Mutations in a minibinder against phosphate acetyltransferase

The target is bacterial phosphate acetyltransferase, which transfers an acetyl group between coenzyme A and phosphate. The site spans helices, strands and loops, and combines nonpolar patches with charged residues.

Target sequence: MATVAPKNAVMERVWSMARKGQKRIVLPETEDERTLQAAEMIEKANLGRVILLGKEDEVRRKAKEAGANIDNIPVIDPEKYEKFEEYAQKLLEIRKGKIASIDDARNLLKNYLYFGVTMVKLDDADGMVAGAVNTSADVERPAFQIIKTAPGISIASAYFAMIVPDCPYGEKGFFLYADSGGHPNPTAEELADIAITTCMTMKNIFGVEEPRAAMLSYSTKGSASHPIVDKVIEATKIANKKRPDLLIDGELQGDAALVPEIGRKKAPGSPVAGRANILIFPDLNAGNIAYKLTERLAKAEAYGPLLQGLDKPVNDLSRGCKATDIVNVAAIVAVKAMVPYGKRD

Starting binder sequence (92 residues): MEERLKEIFKVLLESPNIDETDLDQVFFRALWLEYDAEEAGGEEGEEIKEFLDGFVDFLRENKDYLLAASGSPNSKEDLDEVLEDSEEFKRQ

Modelled complex:
Amino acid sequence: MATVAPKNAVMERVWSMARKGQKRIVLPETEDERTLQAAEMIEKANLGRVILLGKEDEVRRKAKEAGANIDNIPVIDPEKYEKFEEYAQKLLEIRKGKIASIDDARNLLKNYLYFGVTMVKLDDADGMVAGAVNTSADVERPAFQIIKTAPGISIASAYFAMIVPDCPYGEKGFFLYADSGGHPNPTAEELADIAITTCMTMKNIFGVEEPRAAMLSYSTKGSASHPIVDKVIEATKIANKKRPDLLIDGELQGDAALVPEIGRKKAPGSPVAGRANILIFPDLNAGNIAYKLTERLAKAEAYGPLLQGLDKPVNDLSRGCKATDIVNVAAIVAVKAMVPYGKRD
Amino acid sequence: MEERLKEIFKVLLESPNIDETDLDQVFFRALWLEYDAEEAGGEEGEEIKEFLDGFVDFLRENKDYLLAASGSPNSKEDLDEVLEDSEEFKRQ
């Protein structure tokens, strides 16, 4: 299998951090050739220790057919796993009567996605990456039910890591866009919490010391009046009240958020205007349009959607992903596993 | 509960050109709301959770039909016909 390398300085930093962590990453979709190829690539790049789920003989045969060397990668058959019954009992406890019986728990654990998430919950693995063949619901349901949000995080959300070449804005063209994949029309409180979580992601995963989040609108500091603008204004107030230590400001038009001269003119005194490195969109329509236009017109690299706010890392994939996408998401998951969100009390 | 799910499914079928990315967003939001309701608890939280759990499952069970047929006219007077079309599609 060919050696994979990071395409840009941002991912080089992520890979460098992931190598330090040596985190255990579950890849449960062993029927998928891309997943088996990614398992070898992750190992060769030293990004973490892969754990595969499935029947050992079948998984190793499929890996050979896919041209993937997984000889040194453990394969766990859930039904033969020595802790299977312990897992069933723990899942019953975690679900507080939402699972009617131990037999129902055993049945859930035969699902590789439930088993993999339970491994992560119980610290037998550090993260999971799935969704190459399974639906987003298949990945997300066990993640919410079993992992849950991190302490102090009020919402799980999605972001895109955007890398714009030859760009003087943001972190030399590096931005986080959020939420661009999870919440169609967040409330003001949800939007505030998304901004807070994205600031933590920017610092903790991507190593940017000063996150600066712009709460985006078609209005800057009262230049327009509309309920759509009112939501962003309220979200800004909520975020500043919850986390006065974070640089979150709005409402701001895109040019006022990005361009120093325009920011100084339209939002004098703002600690964010003209220097934003995080763009918080008021709804999915705005976020989706923005990231796709940025990707095409600016020839940006877009990594996402990436999940944030869960207590332990689980990330979805696109059904149309490539093996290299799985590798990069696994590296991000490995770094997430090294740096907890929120307070664990 | 089932009648509300049928009505929502029919509305989704009438939406133009739903793709897998659109469904991923619907799944995420529904599952987030279900989780939030479960954590809040109480009788009302449990009712919301039960509805959303059924909604996600119903949508998953019918997603291949929804993806193939979205944006196409369907009879708006006969929700059972819409569901039978979905079941027939699954059998193919």
């Amino acid at each position: 299998m060919a050696t994979v390398a990071p395409k840009n300085a941002v991912m080089e930093r992520v890979w460098s951090m992931a190598r330090k962590g040596q985190k255990r990453i579950v890849l449960p979709e062993t029927e998928d050739e891309r997943t088996l190829q990614a398992a070898e690539m992750i190992e060769k790049a030293n990004l973490g220790r892969v754990i595969l789920l499935g029947k050992e003989d079948e998984v190793r045969r499929k890996a050979k057919e896919a041209g993937a060397n997984i000889d040194n990668i453990p394969v766990i058959d859930p039904e033969k796993y020595e802790k299977f019954e312990e897992y069933a009992q723990k899942l019953l406890e975690i679900r507080k009567g939402k699972i009617a019986s131990i037999d129902d728990a055993r049945n859930l654990l035969k699902n590789y996605l439930y088993f993999g998430v339970t491994m992560v919950k119980l610290d037998d693995a550090d993260g999971m990456v799935a969704g190459a063949v399974n639906t987003s619901a298949d990945v997300e349901r066990p993640a919410f039910q079993i992992i849950k949000t991190a302490p102090g995080i009020s919402i799980a959300s999605a972001y895109f890591a955007m890398i714009v070449p030859d760009c003087p804005y943001g972190e030399k063209g590096f931005f986080l866009y959020a939420d661009s994949g999870g919440h169609p029309n967040p409330t003001a409180e949800e939007l505030a919490d998304i901004a807070i979580t994205t600031c933590m992601t920017m610092k903790n995963i991507f190593g940017v010391e000063e996150p600066r989040a712009a709460m985006l609108s078609y209005s800057t500091k009262g230049s327009a009046s509309h309920p759509i603008v009112d939501k962003v204004i309220e979200a800004t107030k909520i975020a500043n009240k919850k986390r006065p230590d974070l640089l979150i400001d709005g409402e701001l038009q895109g040019d006022a958020a990005l361009v120093p001269e325009i920011g100084r003119k339209k939002a004098p005194g703002s600690p964010v205007a003209g220097r934003a490195n995080i763009l918080i969109f008021p709804d999915l329509n705005a976020g989706n349009i923005a990231y796709k236009l940025t990707e095409r017109l600016a020839k940006a690299e877009a990594y996402g959607p990436l999940l944030q706010g869960l207590d332990k890392p689980v990330n979805d994939l696109s059904r149309g992903c490539k093996a290299t996408d799985i590798v990069n998401v696994a590296a991000i998951v490995a770094v997430k596993a090294m740096v907890p969100y929120g307070k664990r009390d | 509960m089932e009648e509300r799910l049928k009505e929502i499914f029919k509305v989704l079928l009438e939406s133009p050109n739903i793709d897998e990315t659109d469904l991923d967003q619907v799944f995420f939001r529904a599952l987030w709301l279900e989780y939030d309701a479960e954590e809040a608890g109480g009788e009302e939280g449990e009712e919301i959770k039960e509805f959303l759990d059924g909604f996600v499952d119903f949508l998953r069970e019918n997603k291949d039909y929804l993806l193939a047929a979205s944006g196409s006219p369907n009879s708006k007077e006969d929700l059972d016909e819409v569901l039978e079309d979905s079941e027939e599609f699954k059998r193919q």

All structures are predicted, and every binding outcome is inferred from them rather than measured.

At the start, the binder's second helix lays Phe28, Leu31, Trp32 and Tyr35 around target Phe144. Each candidate is made from and compared with the parent sequence, the best design so far. Mutations carry forward only where stated.

(1) With phenylalanine in place of Asp22, predicted binding comes out about equal to that of the parent sequence. Neither side chain, early in helix 2, touches the target consistently, which may explain the tolerance. Aspartate stays.

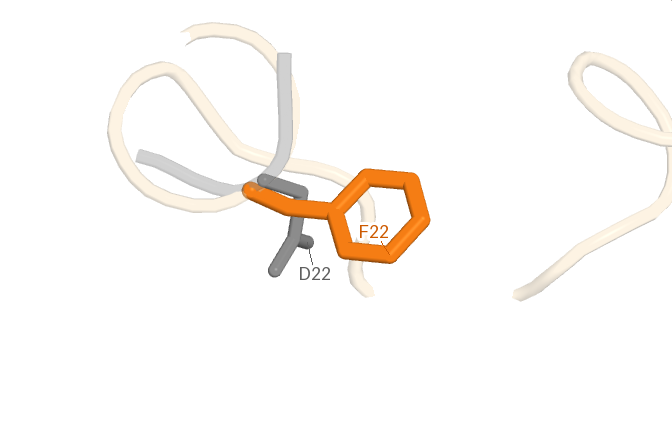
Phenylalanine (orange) in place of Asp22 (gray), with no target residue (blue in other close-ups) near enough to draw. Dashes in these pictures mark polar contacts in a single prediction; the text counts only contacts that most of the models share.

(2) The predicted outcome of arginine in place of Asp24 is a loss of binding. This helix 2 aspartate sits near the like-charged target Asp316, but hydrogen-bonds to target Ser136 and pairs with Arg319. Reversing its charge may repel Arg319 in this arrangement, although the candidate cannot be placed reliably.

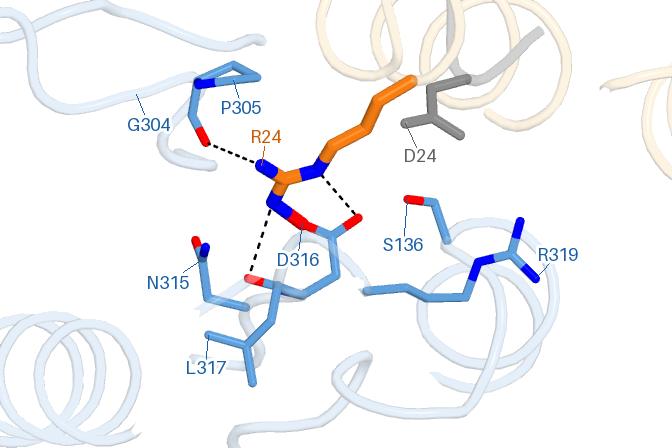
Arginine in place of Asp24, with target Ser136, Asp316 and Arg319.

(3) Tryptophan in place of Glu20, isoleucine in place of Glu34 and aspartate in place of Glu38 are computed to be strongly negative for binding. In the parent sequence, these helix 2 glutamates respectively pair with target Arg319, graze Arg141 and pair with Arg95. Removing or shortening acids that face arginines is a plausible cause, but the new contacts are uncertain.

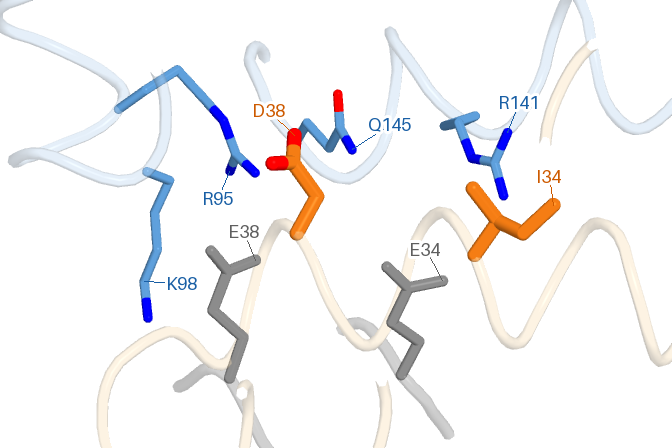
Binder Ile34 and Asp38 overlaid on the parent pose, with target Arg95, Lys98 and Arg141.

(4) Lysine in place of Glu81 is likely detrimental to binding, according to the prediction. This helix 4 glutamate has no stable target partner and the candidate has no dependable pose, so contacts do not explain the loss.

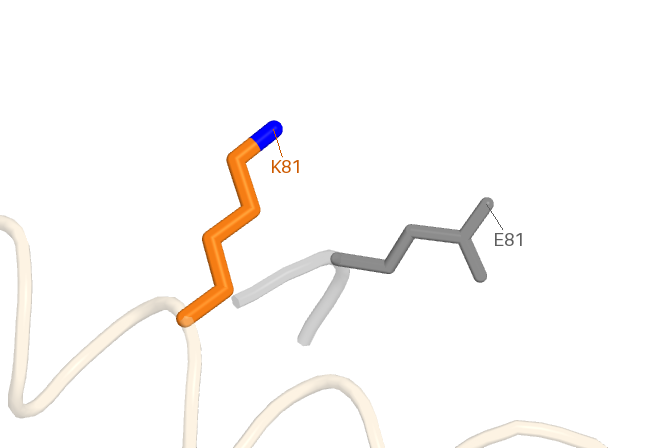
Lysine in place of Glu81 overlaid on the parent pose, with no target residue in range.

(5) For the candidate with leucine in place of Phe28 and serine in place of Trp32, predicted affinity declines sharply. Both original rings rest against target Phe144, Ala156 and His183. Smaller side chains probably leave this central patch poorly filled, though their placement is unresolved.

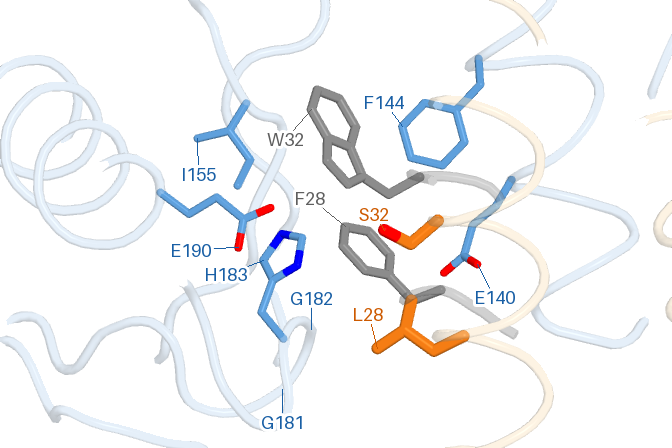
Binder Leu28 and Ser32 overlaid on the parent pose, with target Phe144, Ile155 and His183.

(6) With tyrosine in place of Phe27, threonine in place of Leu31 and arginine in place of Lys63, modelled binding comes out weaker. Binder Phe27 and Leu31 share target Ala137, and Lys63 in helix 3 meets target Thr135. Leu31 also covers target Phe144, a role that may not suit small, polar threonine, but no reliable pose confirms this.

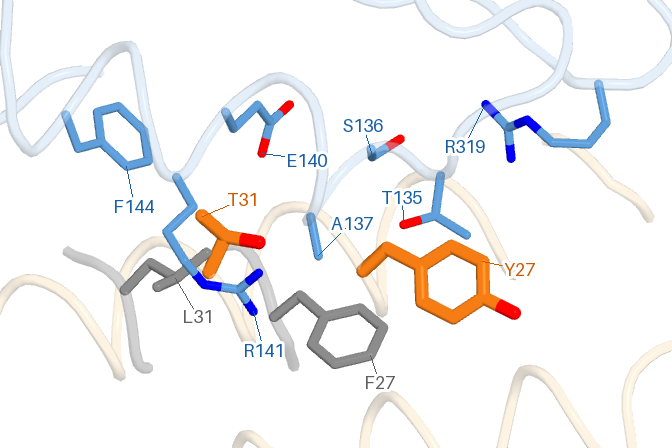
Binder Tyr27 and Thr31, with target Ala137, Glu140 and Phe144.

(7) The predicted outcome of histidine in place of Glu20, asparagine in place of Asp24 and tryptophan in place of Glu39 is a large loss of binding. The first two acids form salt bridges with target Arg319, and the third with Lys148. The new pose is uncertain, but lost charge pairing at both ends of helix 2 may be responsible.

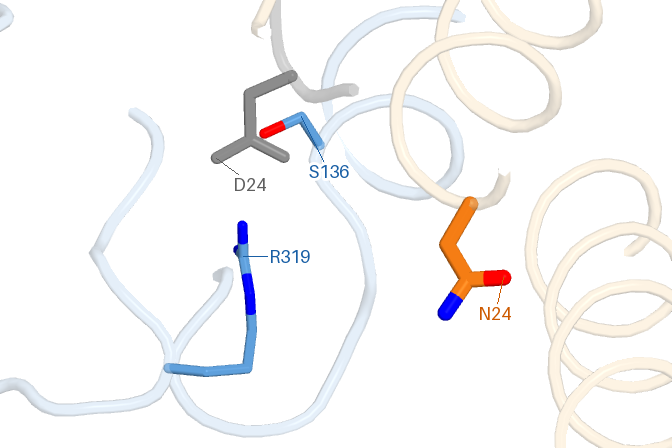
Asparagine in place of Asp24 overlaid on the parent pose, with target Ser136 and Arg319.

(8) Asparagines in place of Gln25 and Glu38, with histidine in place of Arg60, are computed to be strongly negative for binding. Binder Gln25 lies against target Leu284, while Glu38 and helix 3's Arg60 pair with target Arg95 and Asp138. The shorter, largely neutral replacements may miss these partners, though their contacts cannot be assigned.

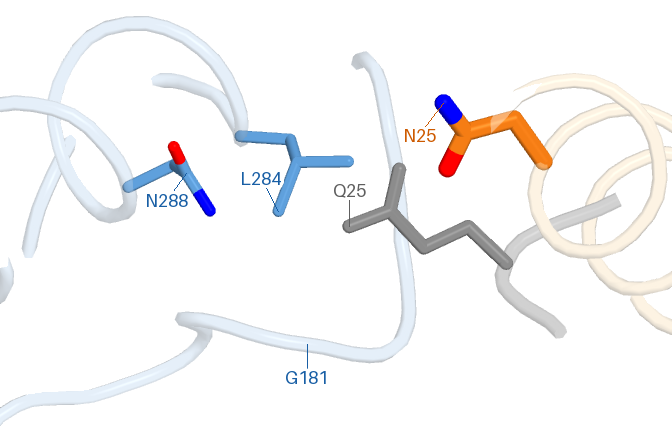
Asparagine in place of Gln25 overlaid on the parent pose, with target Gly181, Leu284 and Asn288.

(9) Tyrosine in place of Asp85 is expected to be highly detrimental to binding. The aspartate, in helix 4, makes no lasting target contact, and the candidate finds no clear pose, leaving the loss unexplained.

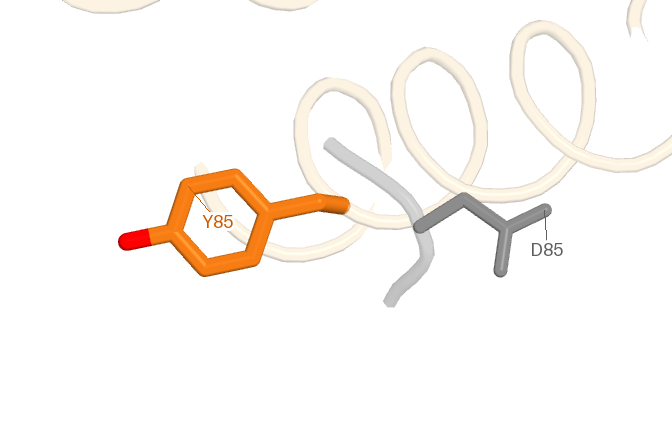
Tyrosine in place of Asp85 overlaid on the parent pose, with no target residue in range.

(10) For the candidate with tyrosine in place of Arg29, lysine in place of Glu81 and tyrosine in place of Asp85, predicted affinity improves. Binder position 29 gives up a hydrogen bond to target His183 and a salt bridge to Glu190, and now sets a ring against target His183 and Pro184. Lys81 and Tyr85 have no consistent target contact, and each is unfavorable alone. This points toward Tyr29, although no candidate isolates it. All three mutations enter the parent sequence.

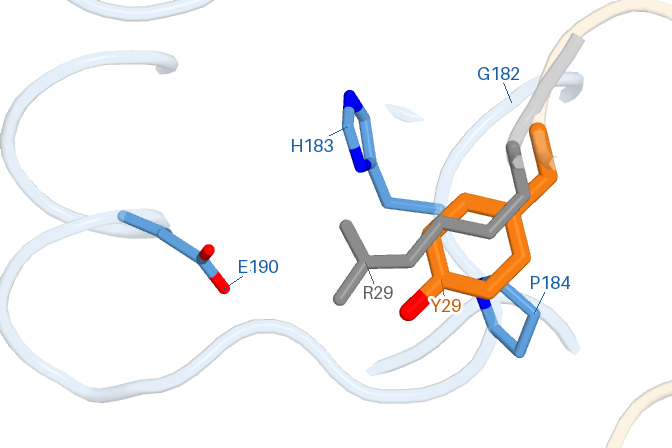
Tyrosine in place of Arg29, with target His183, Pro184 and Glu190.

(11) With glutamine in place of Arg4, predicted binding comes out weaker. The helix 1 arginine pairs with target Glu190, whereas neutral glutamine finds no regular partner, suggesting that the salt bridge helps in this pose.

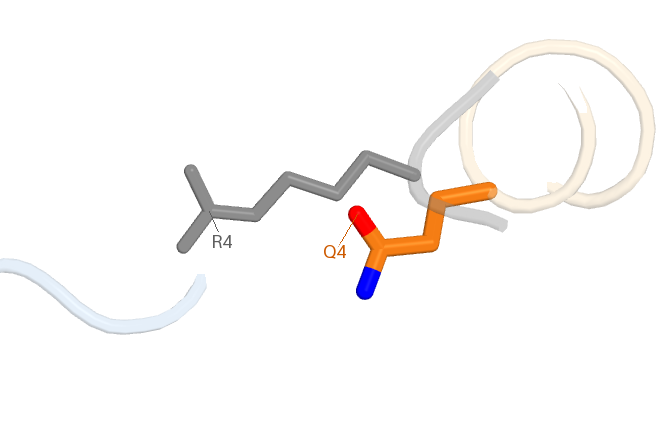
Glutamine in place of Arg4, with the old binder overlaid on the new pose and no target residue in range.

(12) The predicted outcome of arginine in place of Asp24, now in the updated parent sequence, is a large gain in binding. Arginine keeps the hydrogen bond to target Ser136, pairs with Asp316 instead of Arg319 and leans on Ser318. The binder shifts: its Glu20 releases target Arg319, while its Ile8, Val11 and Asp19 reach target Pro184, Leu284 and Lys292, respectively. The contrast with candidate 2 suggests that the benefit depends on the mutations adopted since. Arg24 is carried forward.

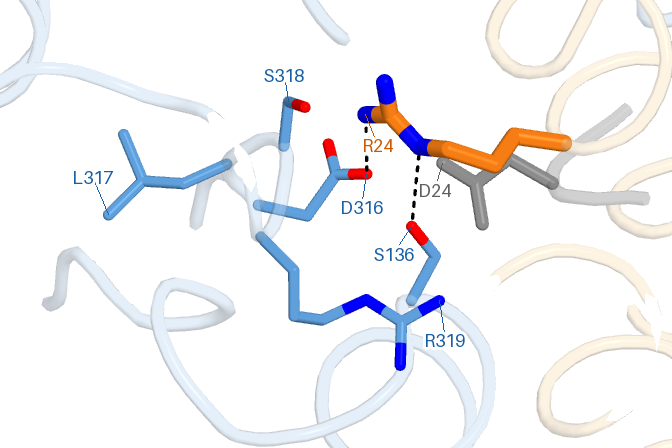
Arginine in place of Asp24, with target Ser136, Asp316 and Ser318.

(13) Aspartate in place of Glu20 is computed to be negative for binding. Glutamate only brushes target Ser318, and the shorter acid loses even that. Binder Leu31 also parts from target Glu140 and Phe144, so the cost may lie in how helix 2 sits.

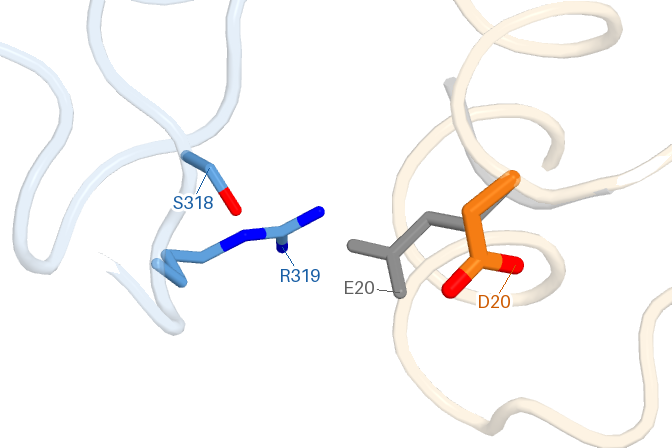
Aspartate in place of Glu20, with target Ser318 and Arg319.

(14) Leucine in place of Arg4, tryptophan in place of Tyr85 and tyrosine in place of Glu88 are expected to be highly detrimental to binding. Binder positions 4 and 88 lose salt bridges to target Glu190 and Arg141. Tyr85 by now lies on target Ala137 and Arg141, and tryptophan keeps that packing but loses the hydrogen bond to target Asp138. New nonpolar contacts elsewhere apparently do not repay these combined polar losses.

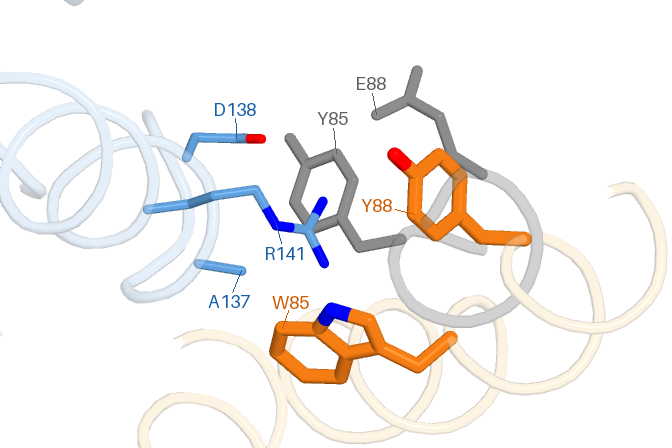
Binder Trp85 and Tyr88, with target Ala137, Asp138 and Arg141.

(15) For the candidate with isoleucine in place of Leu12 and arginine in place of Asp36, predicted affinity improves. In helix 1, leucine only skims target Pro184 and Leu284, whereas isoleucine settles against Pro184. Neither residue at binder position 36 holds a target contact. Binder Val11, Ser15 and Pro16 gain contacts with target Asn185, Leu284 and Ile289, although Arg24 loses its bridge to target Asp316. Closer packing may explain the gain, but neither mutation is tested alone. Both are kept.

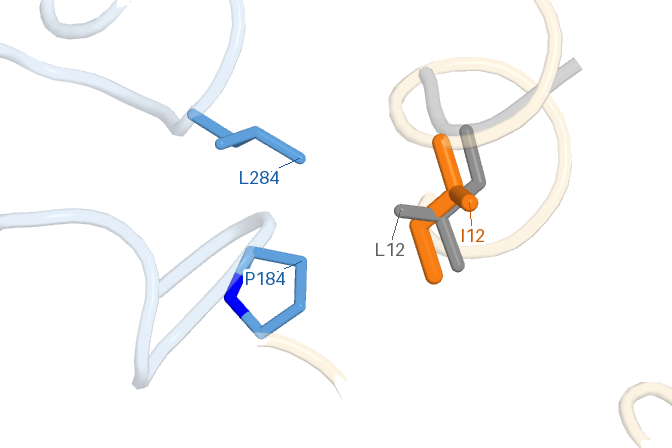
Isoleucine in place of Leu12, with target Pro184 and Leu284.

(16) With asparagine in place of Val26, predicted binding comes out much weaker. Both residues make only glancing contact from helix 2, near target Gly181 and Leu284. Elsewhere, binder Asn17 loses its backbone hydrogen bond to target Lys292, and Phe28 leaves target Glu140. A polar amide may unsettle this nonpolar neighborhood, though its direct contacts hardly explain so large a loss.

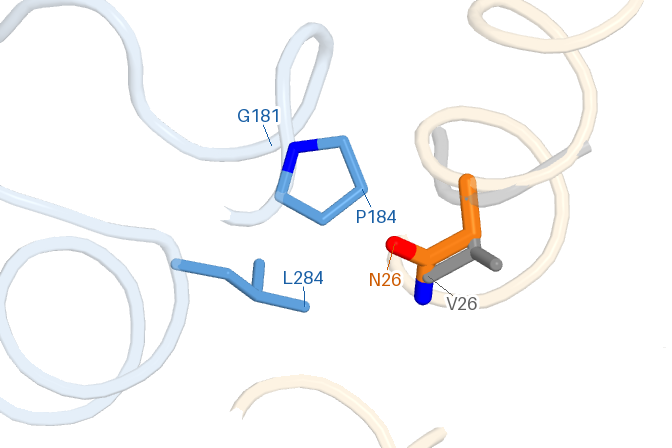
Asparagine in place of Val26, with target Gly181, Pro184 and Leu284.

The best design overall is candidate 15, carrying Ile12, Arg24, Tyr29, Arg36, Lys81 and Tyr85. It is predicted to bind far better than the start, with a confidently modelled interface.

Final sequence: MEERLKEIFKVILESPNIDETDLRQVFFYALWLEYRAEEAGGEEGEEIKEFLDGFVDFLRENKDYLLAASGSPNSKEDLDKVLEYSEEFKRQ

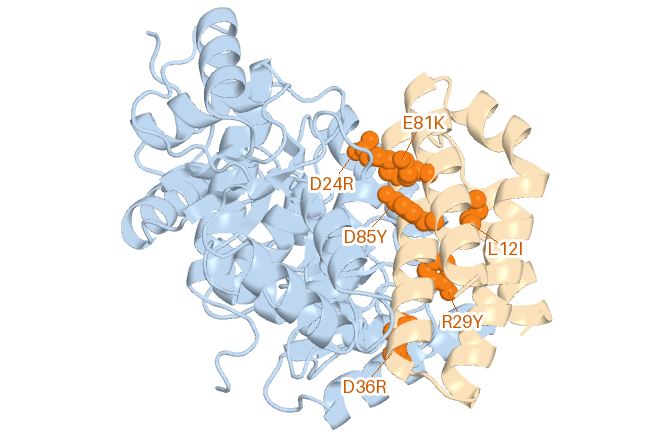
The final complex, with the target pale blue, the binder pale orange and side chains that differ from the start as orange spheres.

The predictions favor a binder that surrounds target Phe144 with large nonpolar or aromatic side chains at positions 28, 31, 32 and 35. They also favor covering target Pro184 and Leu284, here with aliphatic residues at binder positions 8, 11 and 12 and tyrosine at 29. Arginine at 24 is favored when Tyr29, Lys81 and Tyr85 are present, but not in the starting sequence.

Around this core, the favored design matches the target's charges. Binder acids meet target Lys292 (from positions 19 and 22), Arg319 (20, 77 and 78), Arg141 (34 and 88), Arg95 (38) and Lys148 (39), while binder Lys81 and Tyr85 engage target Asp138. The predictions argue against shrinking the aromatic pair at 28 and 32, removing several peripheral charges together, shortening Glu20, or placing polar amides at positions 4 or 26.